The target is the Type I restriction enzyme R protein N-terminal domain-containing protein from Thermodesulfobacteriales.

Target sequence, possibly a single domain of the protein: MELREFFLARGFPEDTLKEPPEVLLNLGLSPQRVRAAFVVVSEGRPLMVADYAPGAVRSRLRALLAYARLAFPRTPPPLVLQTNGREFVLAEVTSGKEIAFGGPEVLPSFEELKARPSPPPVERRRIPVEERVLFIHSTGG

Starting binder sequence: MSEETKEQIERLAHGHIAPRLIKMLDNNSEDEKKRQGKGLAKELYVDALEKLKNEDADFLKENGVPVEEALEIAKEALKEHFSVVLRI

This is the structural model for those sequences.
């Protein structure tokens, strides 16, 4: 599935669909580089991190939350979207809670995303936990 | 065995422990702090090896991998994993 085309077809402005930053994990014997499929950014503000992977969307959600928190620790996006092309799960970055599950209709409009306030910065004490969560998922099958 | 098959065995082993390990990291209860370290690692280690042997048997058979060889690969992979995540 091409997530970029999916967002474009749903009316997202092309200039908001950005290349995701690379998160570098230096926890194991060699560095690991992790990125999502893409990010939605408007006026310098991250609005959503989205990823596609085959398989169970809920099993991958915690890793996407960790990625979003590590990629944008000072201005986290309010939401993440995980999909396998058929199922879509939407979650709040601050709480880590799933707020919607279903088909393509789960994706909020660009205007709905833009209207959400940015979450507060990620607490420093949480950063090592998020790094380890992302590490576990980047080495798991 | 191919390097690809070895890497898949390692990923399977890591996947078998991931949910419990992540749950431990997200919780900072006093009970879980007291259980952290070598005790938890041994518990997850046994669980992962049993799952590799029982749940991944078809994968091992299809790739011609003896169970004992898969278990040794998994043991090494989990050792590094616990060292990084649990600092042991």
């Amino acid at each position: 599935m091409e997530l970029r085309e999916f967002f474009l077809a749903r009316g997202f402005p092309e200039d908001t669909l950005k290349e995701p930053p690379e998160v570098l994990l230096n926890l194991g014997l060699s560095p690991q580089r992790v990125r999502a499929a893409f990010v939605v950014v408007s006026e310098g503000r991250p609005l959503m991190v989205a990823d596609y992977a085959p398989g169970a969307v809920r099993s991958r959600l915690r890793a996407l939350l960790a990625y979003a928190r590590l990629a944008f620790p000072r201005t986290p996006p309010p939401l993440v979207l995980q999909t396998n092309g058929r199922e879509f799960v939407l979650a709040e970055v601050t709480s880590g809670k799933e707020i919607a599950f279903g088909g393509p209709e789960v994706l909020p409009s660009f205007e709905e995303l833009k209207a959400r306030p940015s979450p507060p910065p990620v607490e420093r004490r949480r950063i090592p936990v998020e790094e380890r969560v992302l590490f576990i998922h980047s080495t798991g099958g | 065995m191919s390097e690809e098959t070895k890497e898949q065995i390692e990923r399977l082993a890591h996947g078998h422990i991931a949910p419990r390990l992540i749950k431990m990291l997200d919780n900072n209860s006093e009970d879980e702090k007291k259980r952290q370290g070598k005790g938890l690692a041994k518990e997850l280690y046994v669980d992962a090896l049993e799952k590799l042997k029982n749940e991944d048997a078809d994968f091992l058979k299809e790739n011609g991998v003896p169970v004992e060889e898969a278990l040794e690969i998994a043991k090494e992979a989990l050792k590094e994993h616990f060292s990084v995540v649990l600092r042991i």

All structures and effects on binding described here are a model's predictions, and none was measured.

## Mutant 1: Asp26Gly

In the starting design, Asp26 on the binder's first helix formed salt bridges with the target's Arg62 and Arg126. With Asp26Gly, the mutant ranked far lower, and the binder could no longer be placed reliably on the target. Glycine has no side chain to pair with the arginines and also tends to destabilize helices, so lost charge and lost rigidity may both have contributed.

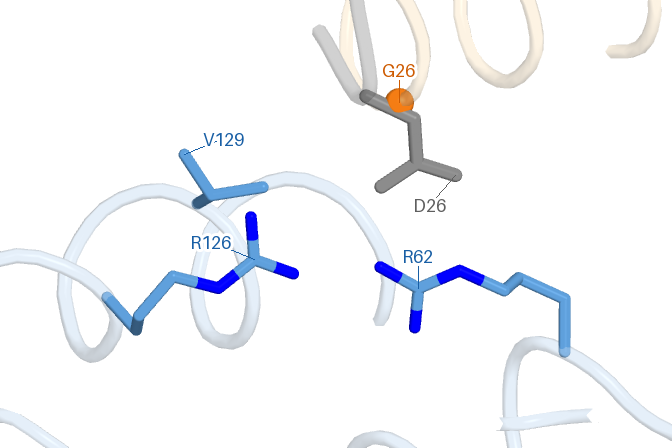
Asp26Gly with the target's Arg62, Arg126 and Val129, showing the old side chain in gray, the new one in orange and target residues in blue. The close-ups each come from a single predicted structure, whose polar contacts are dashed; the discussion ignores those that don't recur across predictions.

## Mutant 2: Val85Met

Val85Met changed a residue on the binder's third helix that rested against the target's Phe135 and Ile136. The modelled interface deteriorated sharply, leaving no dependable binding arrangement. Methionine is also hydrophobic, but it is longer and more flexible, which suggests that this patch suited the compact, branched shape of valine.

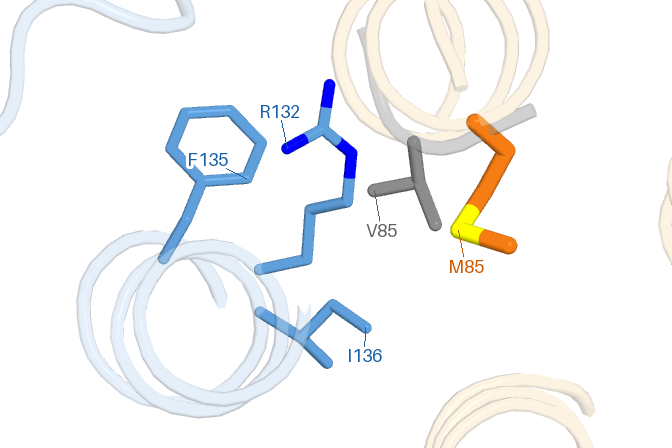
Val85Met with the target's Arg132, Phe135 and Ile136.

## Mutant 3: Gly15Gln

Gly15, in the binder's first helix, only grazed the target's Gly140 and Gly141. Gly15Gln left the ranking essentially unchanged and was not adopted. The glutamine brushed Gly140, while the backbone hydrogen bond between the binder's Arg11 and the target's Gly141 disappeared. This peripheral position seemed able to accommodate a larger polar side chain without benefiting from it.

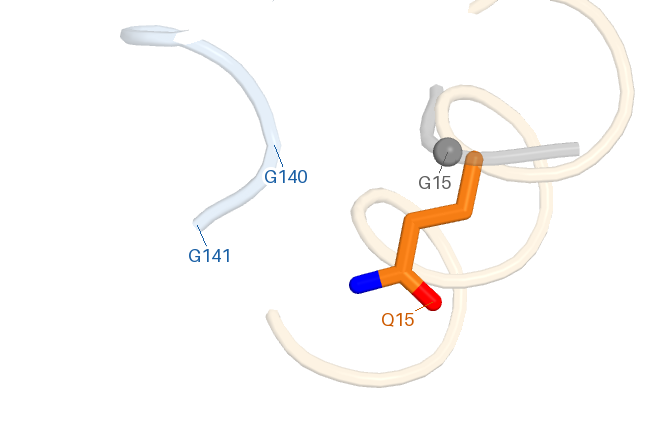
Gly15Gln beside the target's Gly140 and Gly141.

## Mutant 4: Arg11Gln/Leu25Val

Arg11Gln/Leu25Val altered two residues in the first helix of the binder. Arg11 had shared a backbone hydrogen bond with the target's Gly141, and Leu25 had lain against the target's Arg132. The modelled interaction became weaker.

Gln11 made only glancing contact with the target's Thr139 and Gly140, and Val25 met the target's Val129 in place of Arg132. The binder's His14 gained contact with Gly140. The lost hydrogen bond or the shorter reach of valine could have been responsible, but the edits were not tested separately.

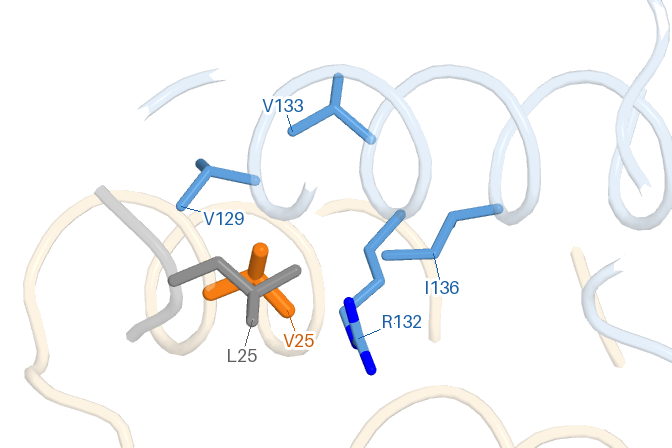
Leu25Val with the target's Val129, Arg132, Val133 and Ile136.

## Mutant 5: Ile22Thr

Ile22, on the binder's first helix, sat against the target's Val133, Ile136 and His137. The Ile22Thr mutant ranked higher and became the best design so far. Threonine retained the contact with Val133, gave up that with Ile136 and formed a hydrogen bond to His137. Carrying both a methyl and a hydroxyl group, it probably matched a site where a nonpolar side chain adjoins a polar one.

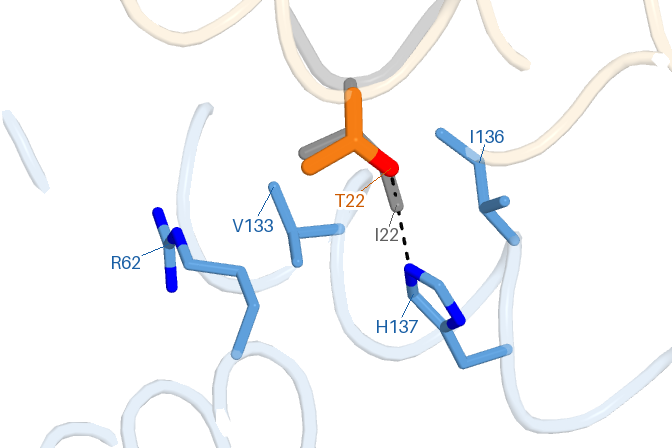
Ile22Thr with the target's Arg62, Val133, Ile136 and His137.

## Mutant 6: Asp26Glu

In the design carrying Thr22, the binder's Asp26 was paired with the target's Arg62. Asp26Glu, which preserved the charge and added a methylene group, weakened the modelled interaction. Glu26 still formed the salt bridge, so the contacts did not explain the decline. The longer, more flexible side chain may have held the charge in a less favorable position.

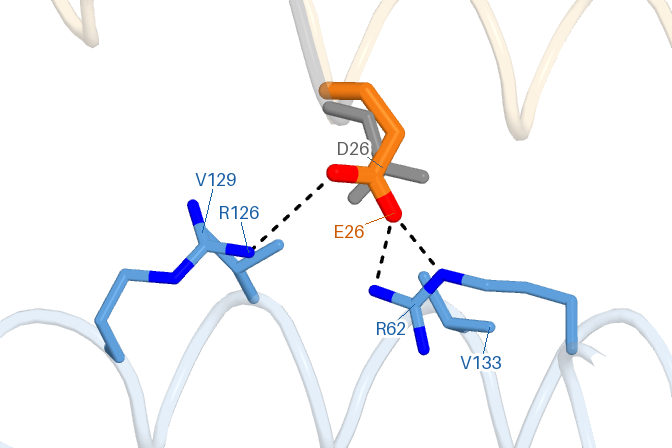
Asp26Glu with the target's Arg62, Arg126, Val129 and Val133.

## Mutant 7: Asp26Pro/Lys33His

Asp26Pro/Lys33His replaced the binder's salt-bridge partner for the target's Arg62, along with a second-helix lysine that lay near the like charge of the target's Arg132. This mutant ranked far below the best design so far, and its position on the target was uncertain. Proline removes the acidic group and can distort a helix, which may have outweighed any relief of repulsion by histidine. The individual effects could not be separated.

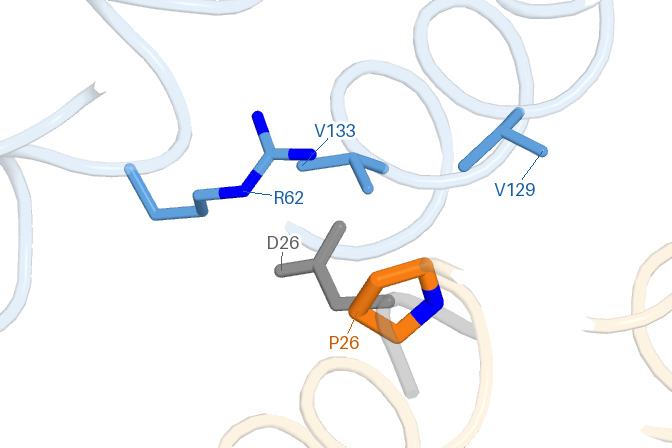
Asp26Pro with the target's Arg62, Val129 and Val133.

## Mutant 8: Leu21Trp

Leu21, in the binder's first helix, made a hydrophobic contact with the target's Ile136. After Leu21Trp, the modelled interface deteriorated severely, and no trustworthy complex emerged. The large, rigid indole ring was probably difficult to fit into the space that leucine had occupied.

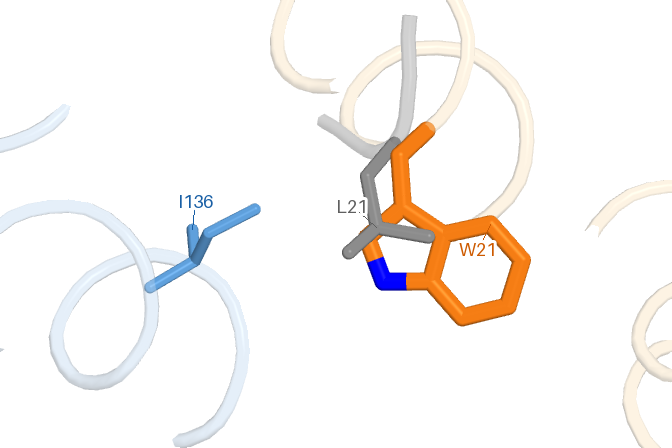
Leu21Trp next to the target's Ile136.

## Mutant 9: Leu21Met

Leu21Met exchanged the same binder leucine, the neighbor of the target's Ile136, for an unbranched hydrophobic residue of similar size. The mutant ranked lower. Met21 scarcely reached Ile136, suggesting that the contact depended on leucine's branched shape as well as its nonpolar character.

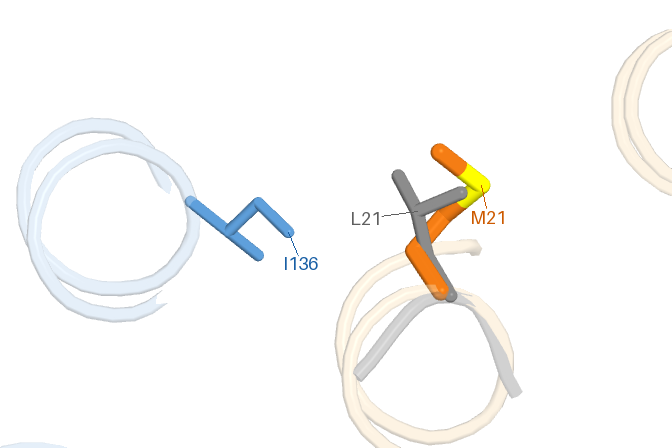
Leu21Met next to the target's Ile136.

## Mutant 10: Leu21Gln

Leu21Gln put a polar amide where the binder's leucine had met the target's Ile136. The modelled interaction was much weaker, with no well-defined placement of the binder. An amide is costly to bury against a hydrocarbon side chain that offers no hydrogen bonds. Taken together, the substitutions at position 21 pointed to a need for both hydrophobicity and a close fit, and leucine was retained.

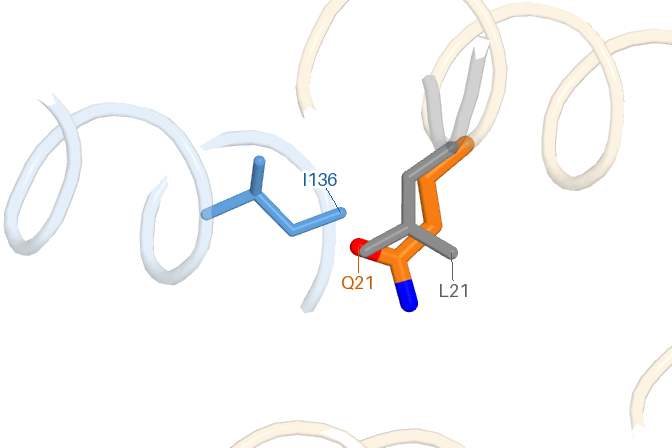
Leu21Gln next to the target's Ile136.

## Mutant 11: Met24Phe

Met24 lay in the binder's first helix and had no persistent contact with the target. With Met24Phe the modelled interface improved, and this mutant, which also carried Thr22, became the best design so far.

Phe24 likewise stayed clear of the target, but the binder's Val84 gained a backbone hydrogen bond to the target's Arg132. The effect was presumably indirect. The aromatic ring may have adjusted how the binder's helices fitted together, although the contacts did not establish this.

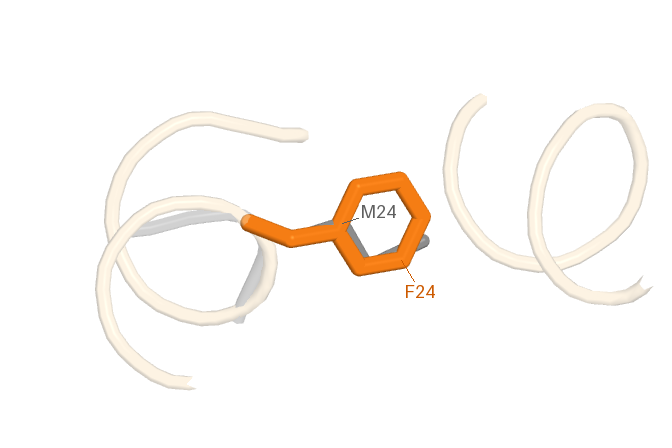
Met24Phe, with no target residue close enough to be drawn.

## Mutant 12: Arg87Trp

Arg87, in the loop at the binder's C-terminus, sat close to the target's similarly charged Arg132. Arg87Trp ranked below the best design so far. The tryptophan made only marginal contact with Arg132. Removing an apparent repulsion was therefore not enough, perhaps because it left a large hydrophobic ring with little surface to cover.

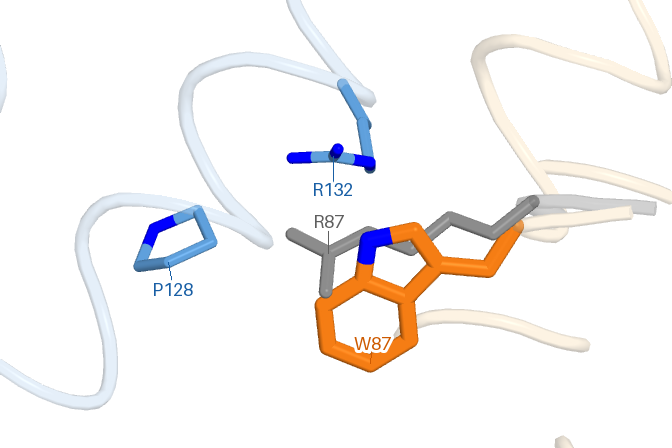
Arg87Trp with the target's Pro128 and Arg132.

## Mutant 13: Asp26Glu

Asp26Glu was introduced into the design carrying Thr22 and Phe24, in which the binder's Asp26 still formed a salt bridge with the target's Arg62. In this background the modelled interface deteriorated markedly. Glu26 kept the salt bridge and also leaned against Arg62, so the contacts again failed to account for the loss. The two glutamate mutants suggested that negative charge alone was insufficient and that the shorter reach of aspartate mattered.

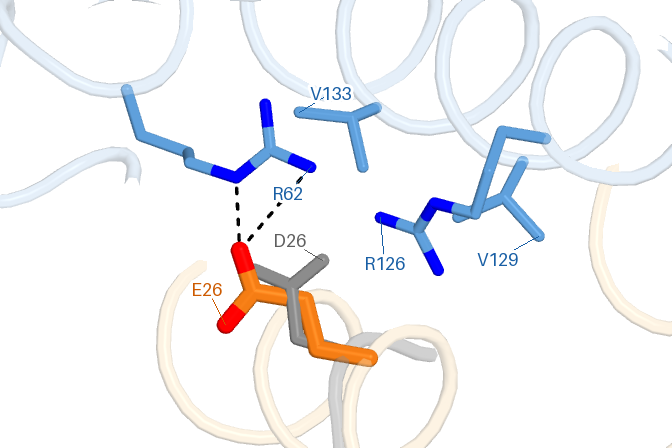
Asp26Glu in the Phe24 background, with the target's Arg62, Arg126, Val129 and Val133.

## Mutant 14: Val84Arg

Val84, on the binder's third helix, touched the target's Leu27 and Phe135 and made a backbone hydrogen bond to its Arg132. Val84Arg gave a weaker modelled interaction.

The arginine lay along the target's Gly28, Leu29 and Phe135 and lost the contact with Leu27, while the hydrogen bond to Arg132 passed to the binder's Val85. A long, charged side chain was probably a poor match for this largely nonpolar surface.

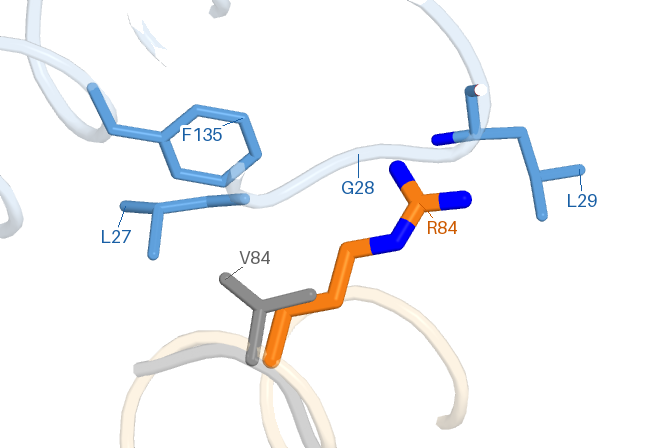
Val84Arg with the target's Leu27, Gly28, Leu29 and Phe135.

## Mutant 15: Leu25Pro/Arg87Phe

Both binder residues changed in Leu25Pro/Arg87Phe neighbored the target's Arg132, with Leu25 resting on it and Arg87 bringing a like charge close by. The ranking fell steeply, and the prediction did not settle on a credible complex. Proline lacks the amide hydrogen needed for helical hydrogen bonding and may have disrupted the first helix. However, an aromatic residue at position 87 had already been unfavorable, so the loss could not be assigned to either edit alone.

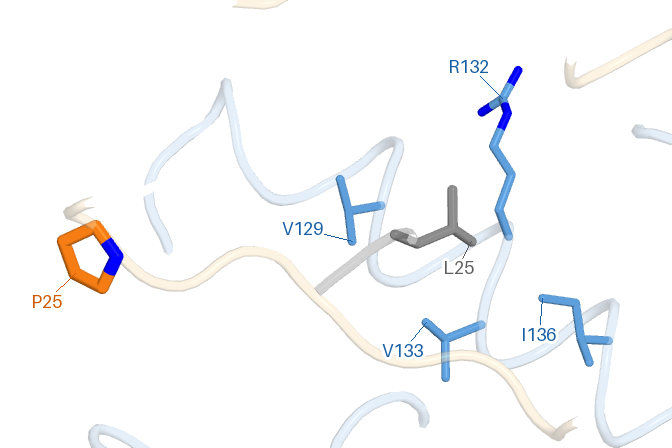
Leu25Pro, with the mutant laid onto the earlier design's pose, near the target's Val129, Arg132, Val133 and Ile136.

## Mutant 16: His14Arg/Val84Thr

His14Arg/Val84Thr changed the binder's first and third helices together. His14 had contacted the target's Thr139 and hydrogen-bonded to its backbone. Val84 had touched the target's Leu27 and Phe135, with a backbone hydrogen bond to Arg132. The modelled interaction grew stronger, and both edits joined Thr22 and Phe24 in the best design so far.

Arg14 preserved the interactions with Thr139. Thr84, similar in shape to valine, kept Leu27 and Phe135 and added the target's Gly28. The binder's His81 gained contact with the target's Ile136, and Val85 took over the hydrogen bond to Arg132. That transfer had also occurred with Val84Arg, so it was unlikely to explain the gain by itself. A closer fit of the third helix was plausible, but neither edit was tested alone.

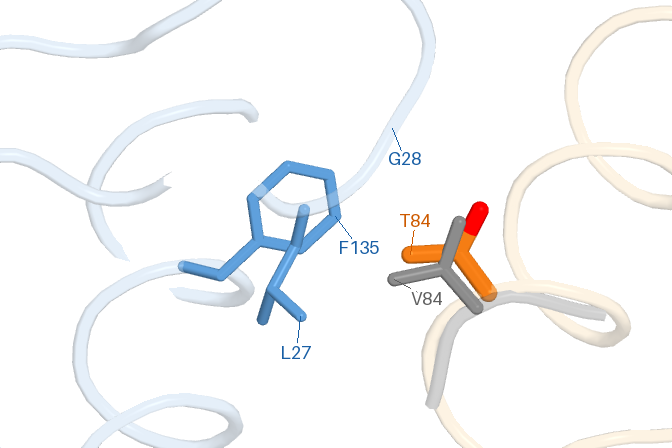
Val84Thr with the target's Leu27, Gly28 and Phe135.

## Mutant 17: Leu52Phe

Leu52, in the binder's second helix, made no lasting contact with the target. The Leu52Phe mutant ranked far lower. Phe52 did not engage the target either, so direct contacts offered no explanation. The bulkier ring may have disturbed the binder's own packing and shifted the helices that faced the target.

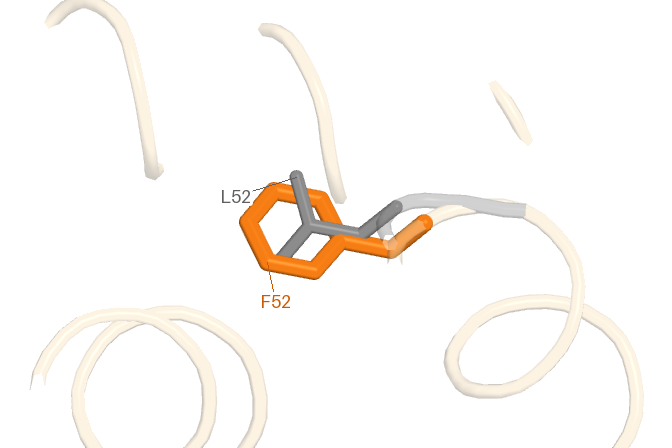
Leu52Phe, with the old binder laid onto the new pose and no target residue close enough to be drawn.

## Final design and target preferences

Mutant 16 was the best design overall and differed from the start by His14Arg/Ile22Thr/Met24Phe/Val84Thr. It ranked far higher than the starting design, and its interface was predicted with confidence.

Final binder sequence: MSEETKEQIERLARGHIAPRLTKFLDNNSEDEKKRQGKGLAKELYVDALEKLKNEDADFLKENGVPVEEALEIAKEALKEHFSTVLRI

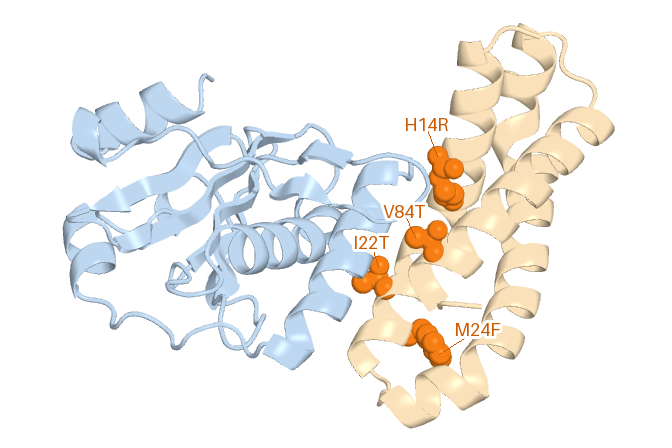
The whole final complex, with the target in pale blue, the binder in pale orange and the side chains that differ from the start as orange spheres.

The predictions favored a binder whose first and third helices covered the target's helical stretch from Arg132 to Thr139 with closely fitting side chains. The hydrophobic center of the interface, the target's Phe135 and Ile136, was best served by the branched residues Leu21 and Val85, with His81 alongside. The binder's Leu25 lay against the target's Arg132, and its Glu80 against the target's Leu29. A small residue suited position 84, facing the target's Leu27, Gly28 and Phe135, although threonine ranked higher only in combination with Arg14.

Among the polar contacts, the predictions favored aspartate specifically at binder position 26, which bridged to the target's Arg62 and Arg126 in the final model. They also favored threonine at position 22, where it touched the target's Val133 and hydrogen-bonded to His137. The binder's Arg11 and Arg14 bonded to the target's backbone from Ser138 to Gly141, though their separate contributions were not isolated.

The predictions disfavored replacing Leu21 or Val85 with longer side chains, making position 21 polar, lengthening or removing the acid at position 26, and placing arginine at position 84. Mutants with proline in the first helix or an aromatic residue in place of Arg87 also ranked lower. Away from the interface, phenylalanine was favored at position 24 and strongly disfavored at position 52, suggesting that the binder's internal packing also shaped its predicted fit to this target.